Scientist: The target is a DUF86 domain-containing protein from Sphingomonadales: MSTEREALRLHDIVENIERIESYLAGYDFAAFERDGKTIDAVERCLQRITEAAIKIGAERMAEISPRTPADAVRGLGNRLRHEYDMLDLPTLWRTARESLPDLREDCLKALG

The starting antibody Fv, numbered sequentially along each chain, is: VH: EVQLVQSGAEVKKPGASVKVSCKASGYTFTSYYTYWVRQAPGQGLEWIGEIANRTGAANFNEKFKSRATLTVDTSTSTAYLELSSLRSEDTAVYYCAREGSNAYWGQGTLVTVSS VL: DIQMTQSPSSLSASVGDRVTITCKASQNILGLLAWFQQKPGKAPKGLIRSASTLQSGVPSRFSGSGSGTDFTLTISSLQPEDFATYYCQQQMSIPFTFGQGTKVEIK

Computed backbone of the complex, before any changes:
């Protein structure tokens, strides 16, 4: 993947993390769990994040963000595409609040 | 390295206000939430609230909601807690912390409220 | 508010002992629980997030388990630097309440 195309994918990741943060403003897990509209929005953004990470590739993502397990994020996105039912909401919430901030920082660092 | 450096100790009279600062370094401030916890002398930990550093959106413990204000200054990477209408029971060490896969904490700020 | 009750409130132990601390939530918090260590005069330090996930740089002798309402922090072989107060915190519902703490002292 060219440096220019990788940068576009990194920007996609950052933008969608920022959208998730905006959607979750003012939430705790209990409120999130009861709001199907916000759950759907977060899932869509996470799907876009995982798609961009897949396009960058696992080896390169491990270099960019070793502290964020790319396989875990990719596995969550695969569940969103292939499973009909709702995700494990605690896992979705923890990803958004605990892992995505680290991923955003690492992607910004890679972008220079 | 990740650091959160808080402002110095304060002595206040009942009814006054206090504003504690928390300056972050070693990470992208806008990627994280900052949360605030206090600990009265010899007591446990009490969660006050949190703020999204990018947007300024804040959540509060209802106990503090009418008296607490959380703000951030992204240009200086600094979070602030302001607590008004102070009472003697507000005497505590106030901590800021960064949320994420690892938690990082400031050194604490002692606020003493006495007549 | 969700109440978090720790047991015991304090314990005495020797270096090398296996130490178990429990935390009970007043309602189901799924796995949204964190553990912290605090030494006198110091800020708390994160140990465990999400009930069982060890934070970076935390020694493997620390482990967490449980879900729902009953949670456990275990130190498999207590070291001199582990004498501290330990707190659990539920992260499900605002306010994110802490347990009252468990002080681990040298015997």
């Amino acid at each position: 993947m060219s440096t220019e195309r990788e940068a576009l994918r990194l920007h996609d990741i950052v933008e969608n993390i920022e959208r998730i943060e905006s959607y979750l403003a003012g939430y705790d897990f209990a409120a999130f769990e009861r709001d199907g509209k916000t759950i759907d929005a977060v899932e869509r953004c996470l799907q876009r994040i995982t798609e961009a990470a897949i396009k960058i590739g696992a080896e390169r993502m491990a270099e960019i963000s070793p502290r964020t397990p790319a396989d875990a994020v990719r596995g969550l996105g695969n569940r969103l595409r292939h499973e009909y039912d709702m995700l494990d909401l605690p896992t979705l919430w923890r990803t958004a609040r605990e892992s995505l901030p680290d991923l955003r920082e690492d992607c910004l660092k890679a972008l220079g | 390295e990740v650091q959160l450096v808080q402002s110095g100790a304060e002595v206040k009279k009942p009814g006054a206000s206090v504003k504690v600062s928390c300056k972050a370094s070693g990470y992208t401030f806008t990627s994280y939430y900052t949360y605030w916890v206090r600990q009265a002398p010899g007591q446990g930990l009490e969660w006050i609230g949190e703020i999204a550093n990018r947007t300024g959106a804040a959540n509060f413990n209802e106990k503090f909601k009418s008296r607490a204000t959380l703000t951030v200054d992204t240009s200086t990477s600094t979070a602030y807690l302001e607590l008004s209408s102070l009472r003697s029971e507000d005497t505590a060490v106030y901590y800021c912390a960064r949320e994420g896969s690892n938690a990082y904490w400031g050194q604490g700020t002692l606020v003493t409220v006495s007549s | 508010d969700i109440q978090m009750t720790q047991s015991p409130s304090s314990l005495s132990a020797s270096v090398g002992d296996r130490v178990t601390i429990t935390c009970k939530a007043s309602q189901n918090i799924l796995g949204l629980l964190a553990w912290f260590q605090q030494k006198p005069g110091k800020a708390p330090k994160g140990l465990i997030r999400s009930a069982s996930t060890l934070q970076s740089g935390v020694p493997s002798r620390f482990s967490g388990s449980g879900s729902g309402t009953d949670f456990t922090l275990t130190i498999s072989s207590l070291q001199p630097e582990d004498f501290a107060t330990y707190y659990c915190q539920q992260q499900m519902s605002i306010p994110f309440t802490f347990g009252q703490g468990t002080k681990v002292e040298i015997k």

Colleague: Every structure and outcome here is computed by a model, not measured.

Scientist: What does VH R54L+R98F with VL S50P+S93D do?

Colleague: It scores far below the starting design. The model cannot place it reliably, so only the old contacts offer clues. VH Arg54 in CDR-H2 forms a salt bridge with target Glu21 and hydrogen bonds to Glu18 and Ser22, while VL Ser50 hydrogen-bonds to target Glu98. Leucine and proline side chains can do neither.

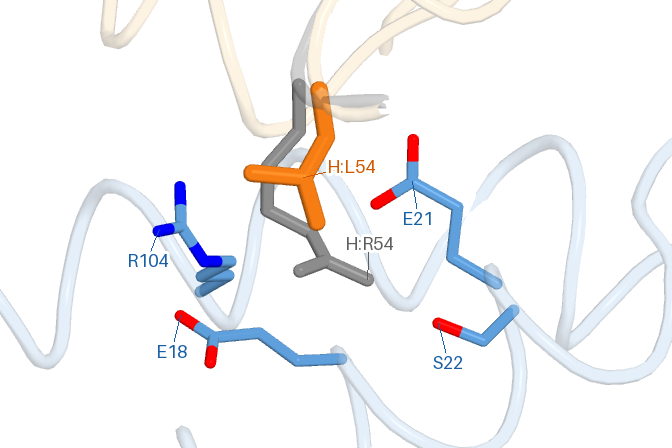
VH R54L laid onto the earlier pose near target Glu18, Glu21, Ser22 and Arg104, with the old side chain gray, the new orange and target residues blue. These views use one predicted model apiece and draw its polar contacts as dashes; some don't hold up in repeat predictions, and the text doesn't count them.

Scientist: And VH T30Y+S31W+A52H+E99D?

Colleague: A large predicted loss, with no dependable pose. Bulky rings replace small residues near target Glu21 and Arg104, which may crowd the interface. VH Glu99, the salt-bridge partner of target Arg97, also gets shorter.

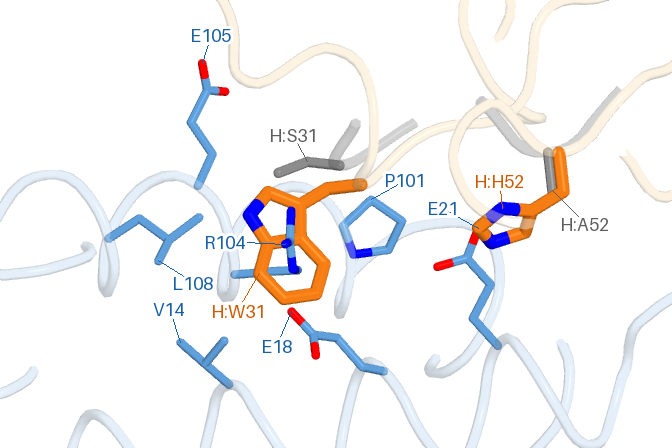
VH S31W+A52H laid onto the earlier pose near target Glu18, Glu21, Arg104 and Glu105.

Scientist: What about VL L30A+F96Y?

Colleague: It is much more likely to bind, by the model, and becomes the running best. In CDR-L1, VL Ala30 keeps leucine's contact with target Pro90 but leaves Phe29, while VL Leu32 gains target Trp93. VL Tyr96 rests against target Asp28 as phenylalanine did. The smaller residue may let the loop settle closer, but neither substitution is tested alone.

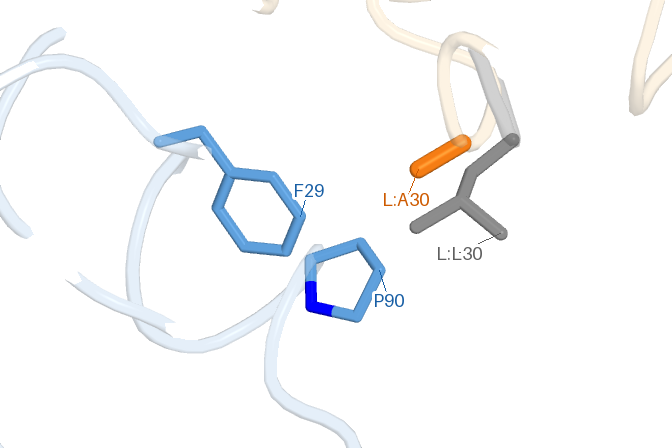
VL L30A beside target Phe29 and Pro90.

Scientist: Building on that, VH S31G+E99M?

Colleague: The predicted effect is strongly negative. VH Gly31 lacks serine's hydrogen bond to target Arg104, and uncharged VH Met99 in CDR-H3 gives up the bridge to target Arg97. VH Tyr32 loses contacts too, suggesting that these polar anchors steady their neighbors.

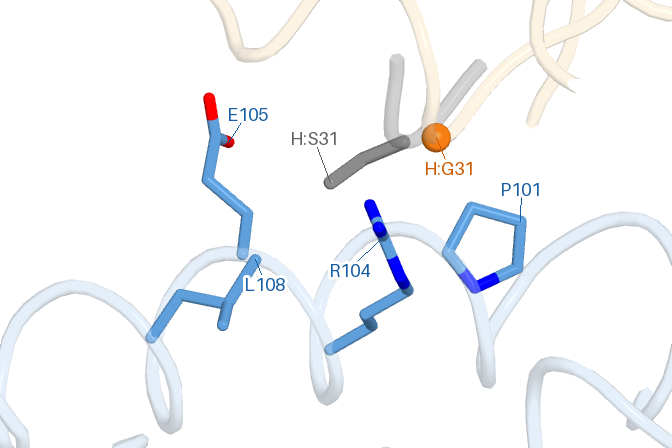
VH S31G beside target Pro101, Arg104, Glu105 and Leu108.

Scientist: How does VH A57Y+N59D+R98Y with VL Q91G fare?

Colleague: It scores far below the running best, and its placement is uncertain. VH Ala57 and Asn59 face the target loop at Ala25 and Gly26, where bulk or negative charge may fit poorly. Removing VH Arg98's positive charge near target Arg67 evidently does not rescue the combination.

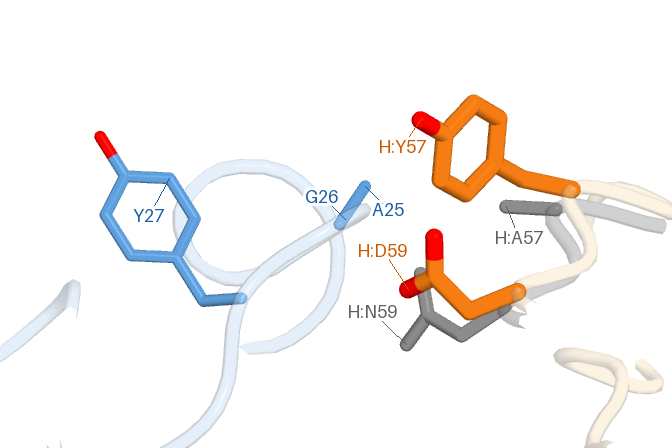
VH A57Y+N59D laid onto the earlier pose near target Ala25, Gly26 and Tyr27.

Scientist: Next, VH R54N+E99D with VL A30Y+M92A?

Colleague: This is predicted to weaken binding. VH Asn54 offers target Glu21 a hydrogen bond instead of a salt bridge, and the shorter VH Asp99 only grazes target Arg97. Losing both charge pairs probably outweighs VL Tyr30's new contacts with target Phe29 and Glu33. VL Ala92 retains its backbone bonds.

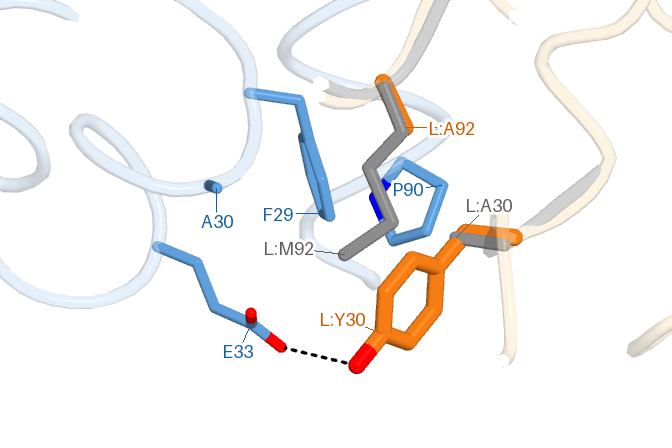
VL A30Y+M92A beside target Phe29, Ala30, Glu33 and Pro90.

Scientist: What happens with VL R49V alone?

Colleague: The variant is far less likely to bind, by the model. Although a framework residue, VL Arg49 forms a salt bridge with target Glu98. Short, neutral valine makes no lasting contact, the pose shifts, and VH Tyr32 loses its hold on target Arg67 and Glu105. That bridge seems to help orient the whole Fv.

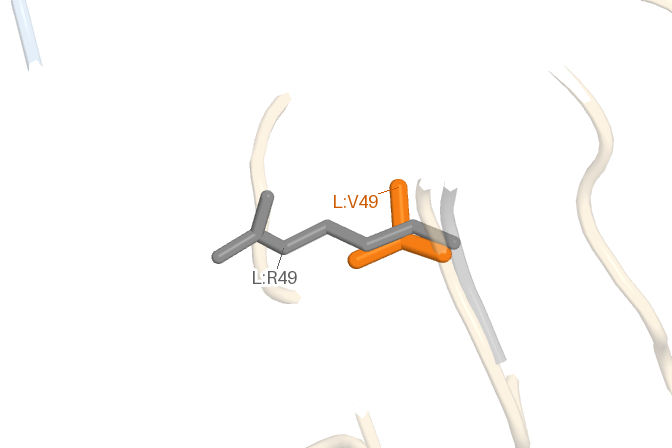
VL R49V, with the old binder laid onto the new pose and no target residue close enough to draw.

Scientist: And VH Y27H?

Colleague: The prediction is essentially unchanged. Either ring in this CDR-H1 position only brushes target Glu105, so little is at stake.

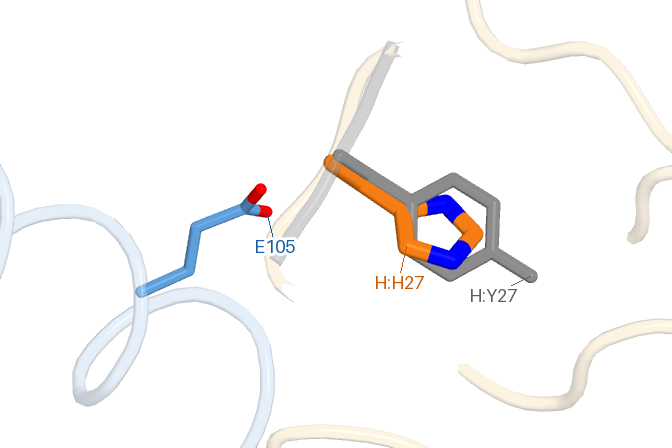
VH Y27H beside target Glu105.

Scientist: One position along, VH T28I?

Colleague: A predicted gain, making this the running best. Threonine's side-chain hydrogen bond to target Glu105 goes, but the backbone bond stays, and isoleucine extends the packing to target Leu108 and Lys109. Leucine and the hydrocarbon stem of lysine plausibly suit a larger nonpolar partner on this helix.

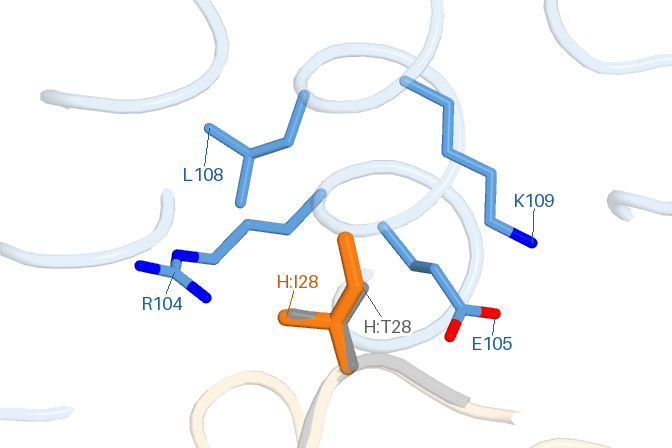
VH T28I beside target Arg104, Glu105, Leu108 and Lys109.

Scientist: What of VH G56K with VL M92A?

Colleague: It scores level with the running best and is not kept. VH position 56 has no persistent contact either way. In CDR-L3, VL Ala92 gives up methionine's packing on target Phe29 but keeps the backbone hydrogen bonds to target Phe29 and Ala30, so the long side chain looks dispensable.

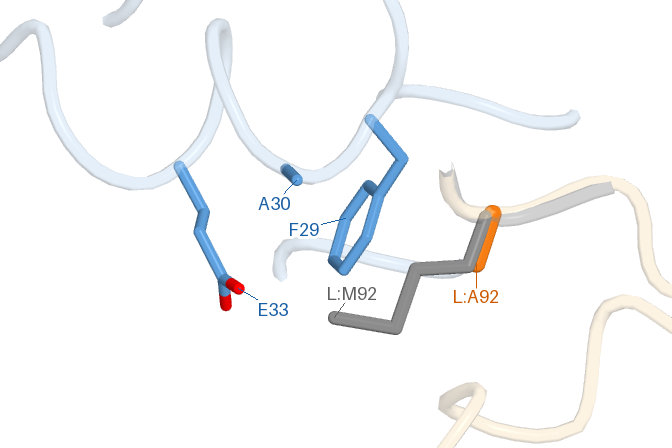
VL M92A beside target Phe29, Ala30 and Glu33.

Scientist: Then VH Y33I+A57V+S101K with VL M92A?

Colleague: That scores above the running best and replaces it. VH Val57 sits against target Ala25, which alanine hardly reached. VH Ile33 largely withdraws from target Arg97, while VH Glu99 adds packing there. VH Lys101 lies along target Glu98, giving up serine's hydrogen bonds to Glu98 and Asp102. A positive charge may suit that acidic patch, but contacts are both won and lost, and no single substitution earns the credit.

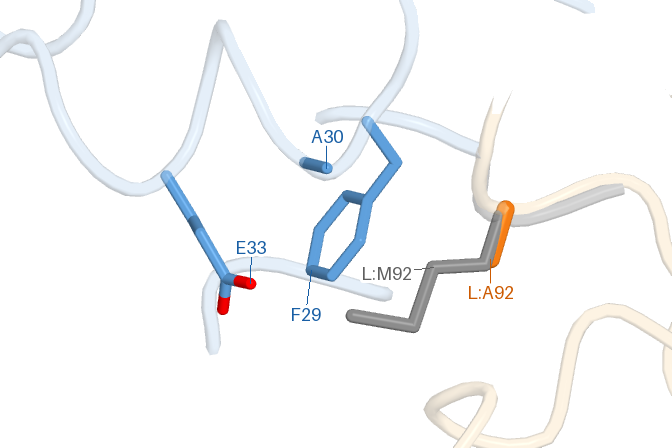
VL M92A in this variant, beside target Phe29, Ala30 and Glu33.

Scientist: From there, VH V57P?

Colleague: The predicted effect is negligible, so valine stays. Proline loosens the contact with target Ala25, and hydrogen bonds from VH Thr30 and Arg54 drop out. The contacts do not explain why this costs so little.

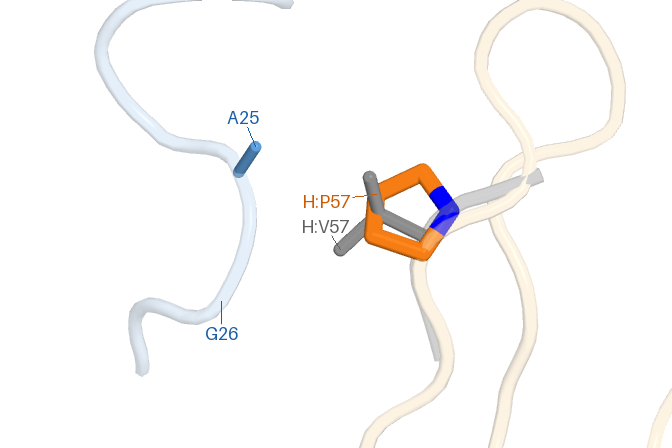
VH V57P beside target Ala25 and Gly26.

Scientist: How about VL S93L+I94R?

Colleague: The model rates it less likely to bind. VL Leu93 gains packing against target Ala30, and VL Arg94 adds hydrogen bonds to the backbone of target Gly26 and Tyr27. Elsewhere, VL Ala30 leaves target Pro90 and VH Glu99 packs less on target Arg97. A bulkier CDR-L3 may gain locally while unseating other loops.

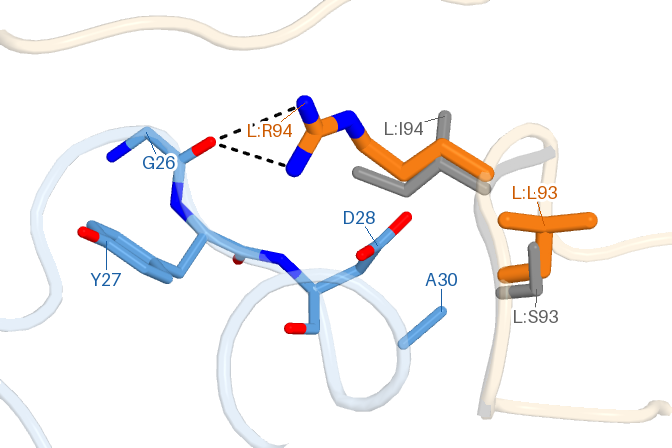
VL S93L+I94R beside target Gly26, Tyr27, Asp28 and Ala30.

Scientist: And VH R54N+G100T with VL A30Y+I94F?

Colleague: A predicted loss. VH Thr100 meets target Glu98, VL Phe94 reaches target Tyr27, and VL Tyr30 adds no new partner. However, VH Asn54 again reduces arginine's network to a hydrogen bond with target Glu21, and VH Thr30 releases target Arg104. Those losses may dominate, although R54N and A30Y appear together both times and cannot be separated.

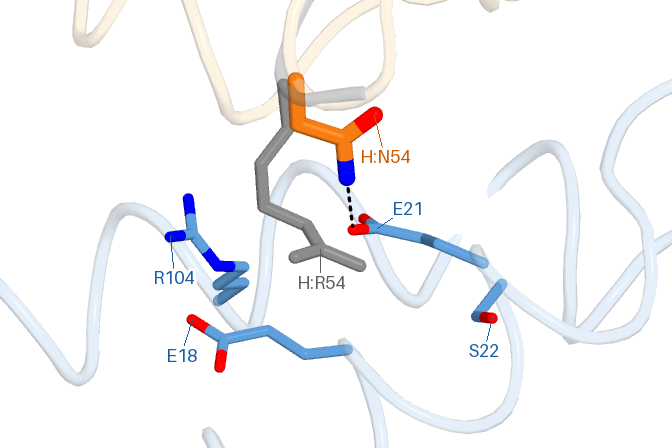
VH R54N beside target Glu18, Glu21, Ser22 and Arg104.

Scientist: What does VH Y27R+I28T+V57K+N59D give?

Colleague: The predicted effect is sharply negative, with no trustworthy pose. It reverses the favorable VH Ile28 substitution and puts charges opposite target Ala25 and Gly26. N59D also features in an earlier large loss, which makes it suspect without isolating it.

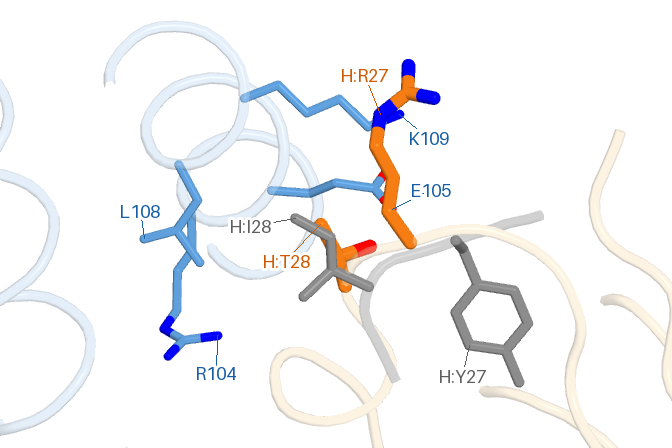
VH Y27R+I28T laid onto the earlier pose near target Arg104, Glu105, Leu108 and Lys109.

Scientist: And VH T30D by itself?

Colleague: It scores about even, and threonine stays. Aspartate turns a side-chain hydrogen bond with target Arg104 into a salt bridge while keeping the backbone bond. The cost of stripping water from the charge may cancel the benefit.

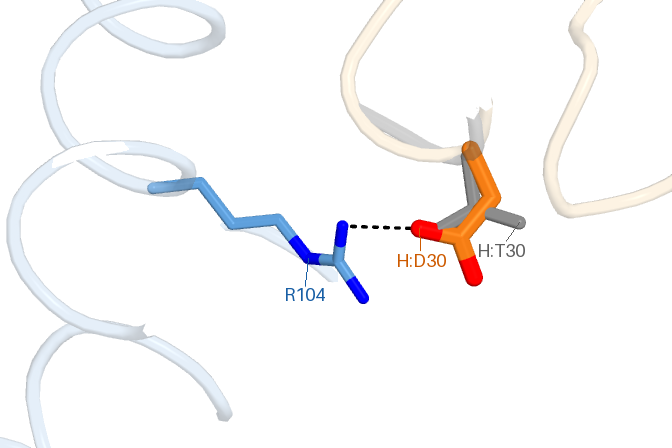
VH T30D beside target Arg104.

Scientist: What about VL A92K+S93R?

Colleague: It is predicted to weaken binding greatly, and the model finds no convincing placement. Long, positive side chains here might disturb the backbone pairing with target Phe29 and Ala30, despite acidic target Asp28 nearby.

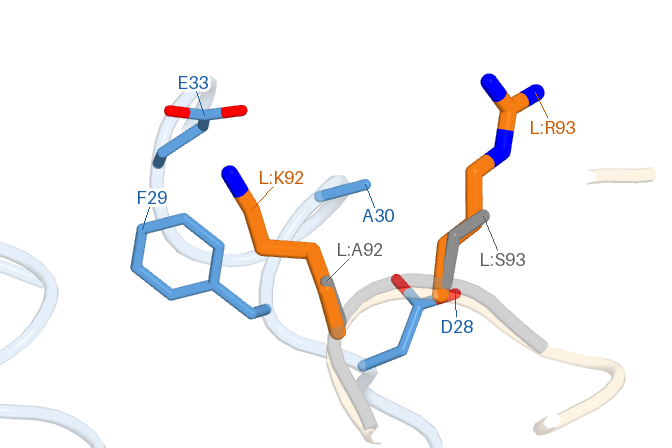
VL A92K+S93R laid onto the earlier pose near target Asp28, Phe29, Ala30 and Glu33.

Scientist: Which design comes out best overall?

Colleague: The one carrying VH T28I+Y33I+A57V+S101K and VL L30A+M92A+F96Y, which scores far above the start with a confidently modelled interface: VH: EVQLVQSGAEVKKPGASVKVSCKASGYIFTSYITYWVRQAPGQGLEWIGEIANRTGVANFNEKFKSRATLTVDTSTSTAYLELSSLRSEDTAVYYCAREGKNAYWGQGTLVTVSS VL: DIQMTQSPSSLSASVGDRVTITCKASQNIAGLLAWFQQKPGKAPKGLIRSASTLQSGVPSRFSGSGSGTDFTLTISSLQPEDFATYYCQQQASIPYTFGQGTKVEIK

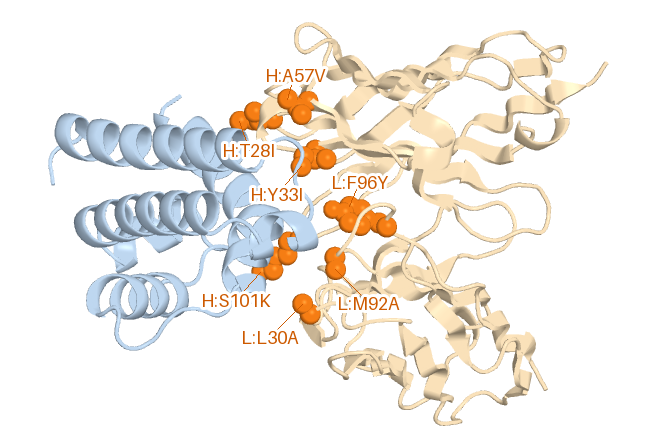
The final complex, with the target pale blue, the binder pale orange and side chains that differ from the start as orange spheres.

Scientist: So what does this target want from a binder?

Colleague: The predictions favor long, charged side chains facing its helices: VL Arg49 for target Glu98, VH Glu50 and Glu99 for target Arg97, and VH Arg54 for target Glu21. Only VL Arg49 is tested alone among these. In CDR-H1, they favor nonpolar VH Ile28 against target Leu108 and Lys109, with small polar residues at VH 30 and 31 and VH Tyr32 engaging target Arg104, Asp102 and Glu105.

Around the target stretch from Ala25 to Ala30, the favored design uses compact residues, VH Val57 and VL Ala30 and Ala92, with backbone hydrogen bonds from CDR-L3 and VL Tyr96 against target Asp28. The predictions argue against shortening or neutralizing the charged anchors and, more tentatively, against aspartate at VH 59 or added bulk in CDR-L3, even when it brings extra contacts.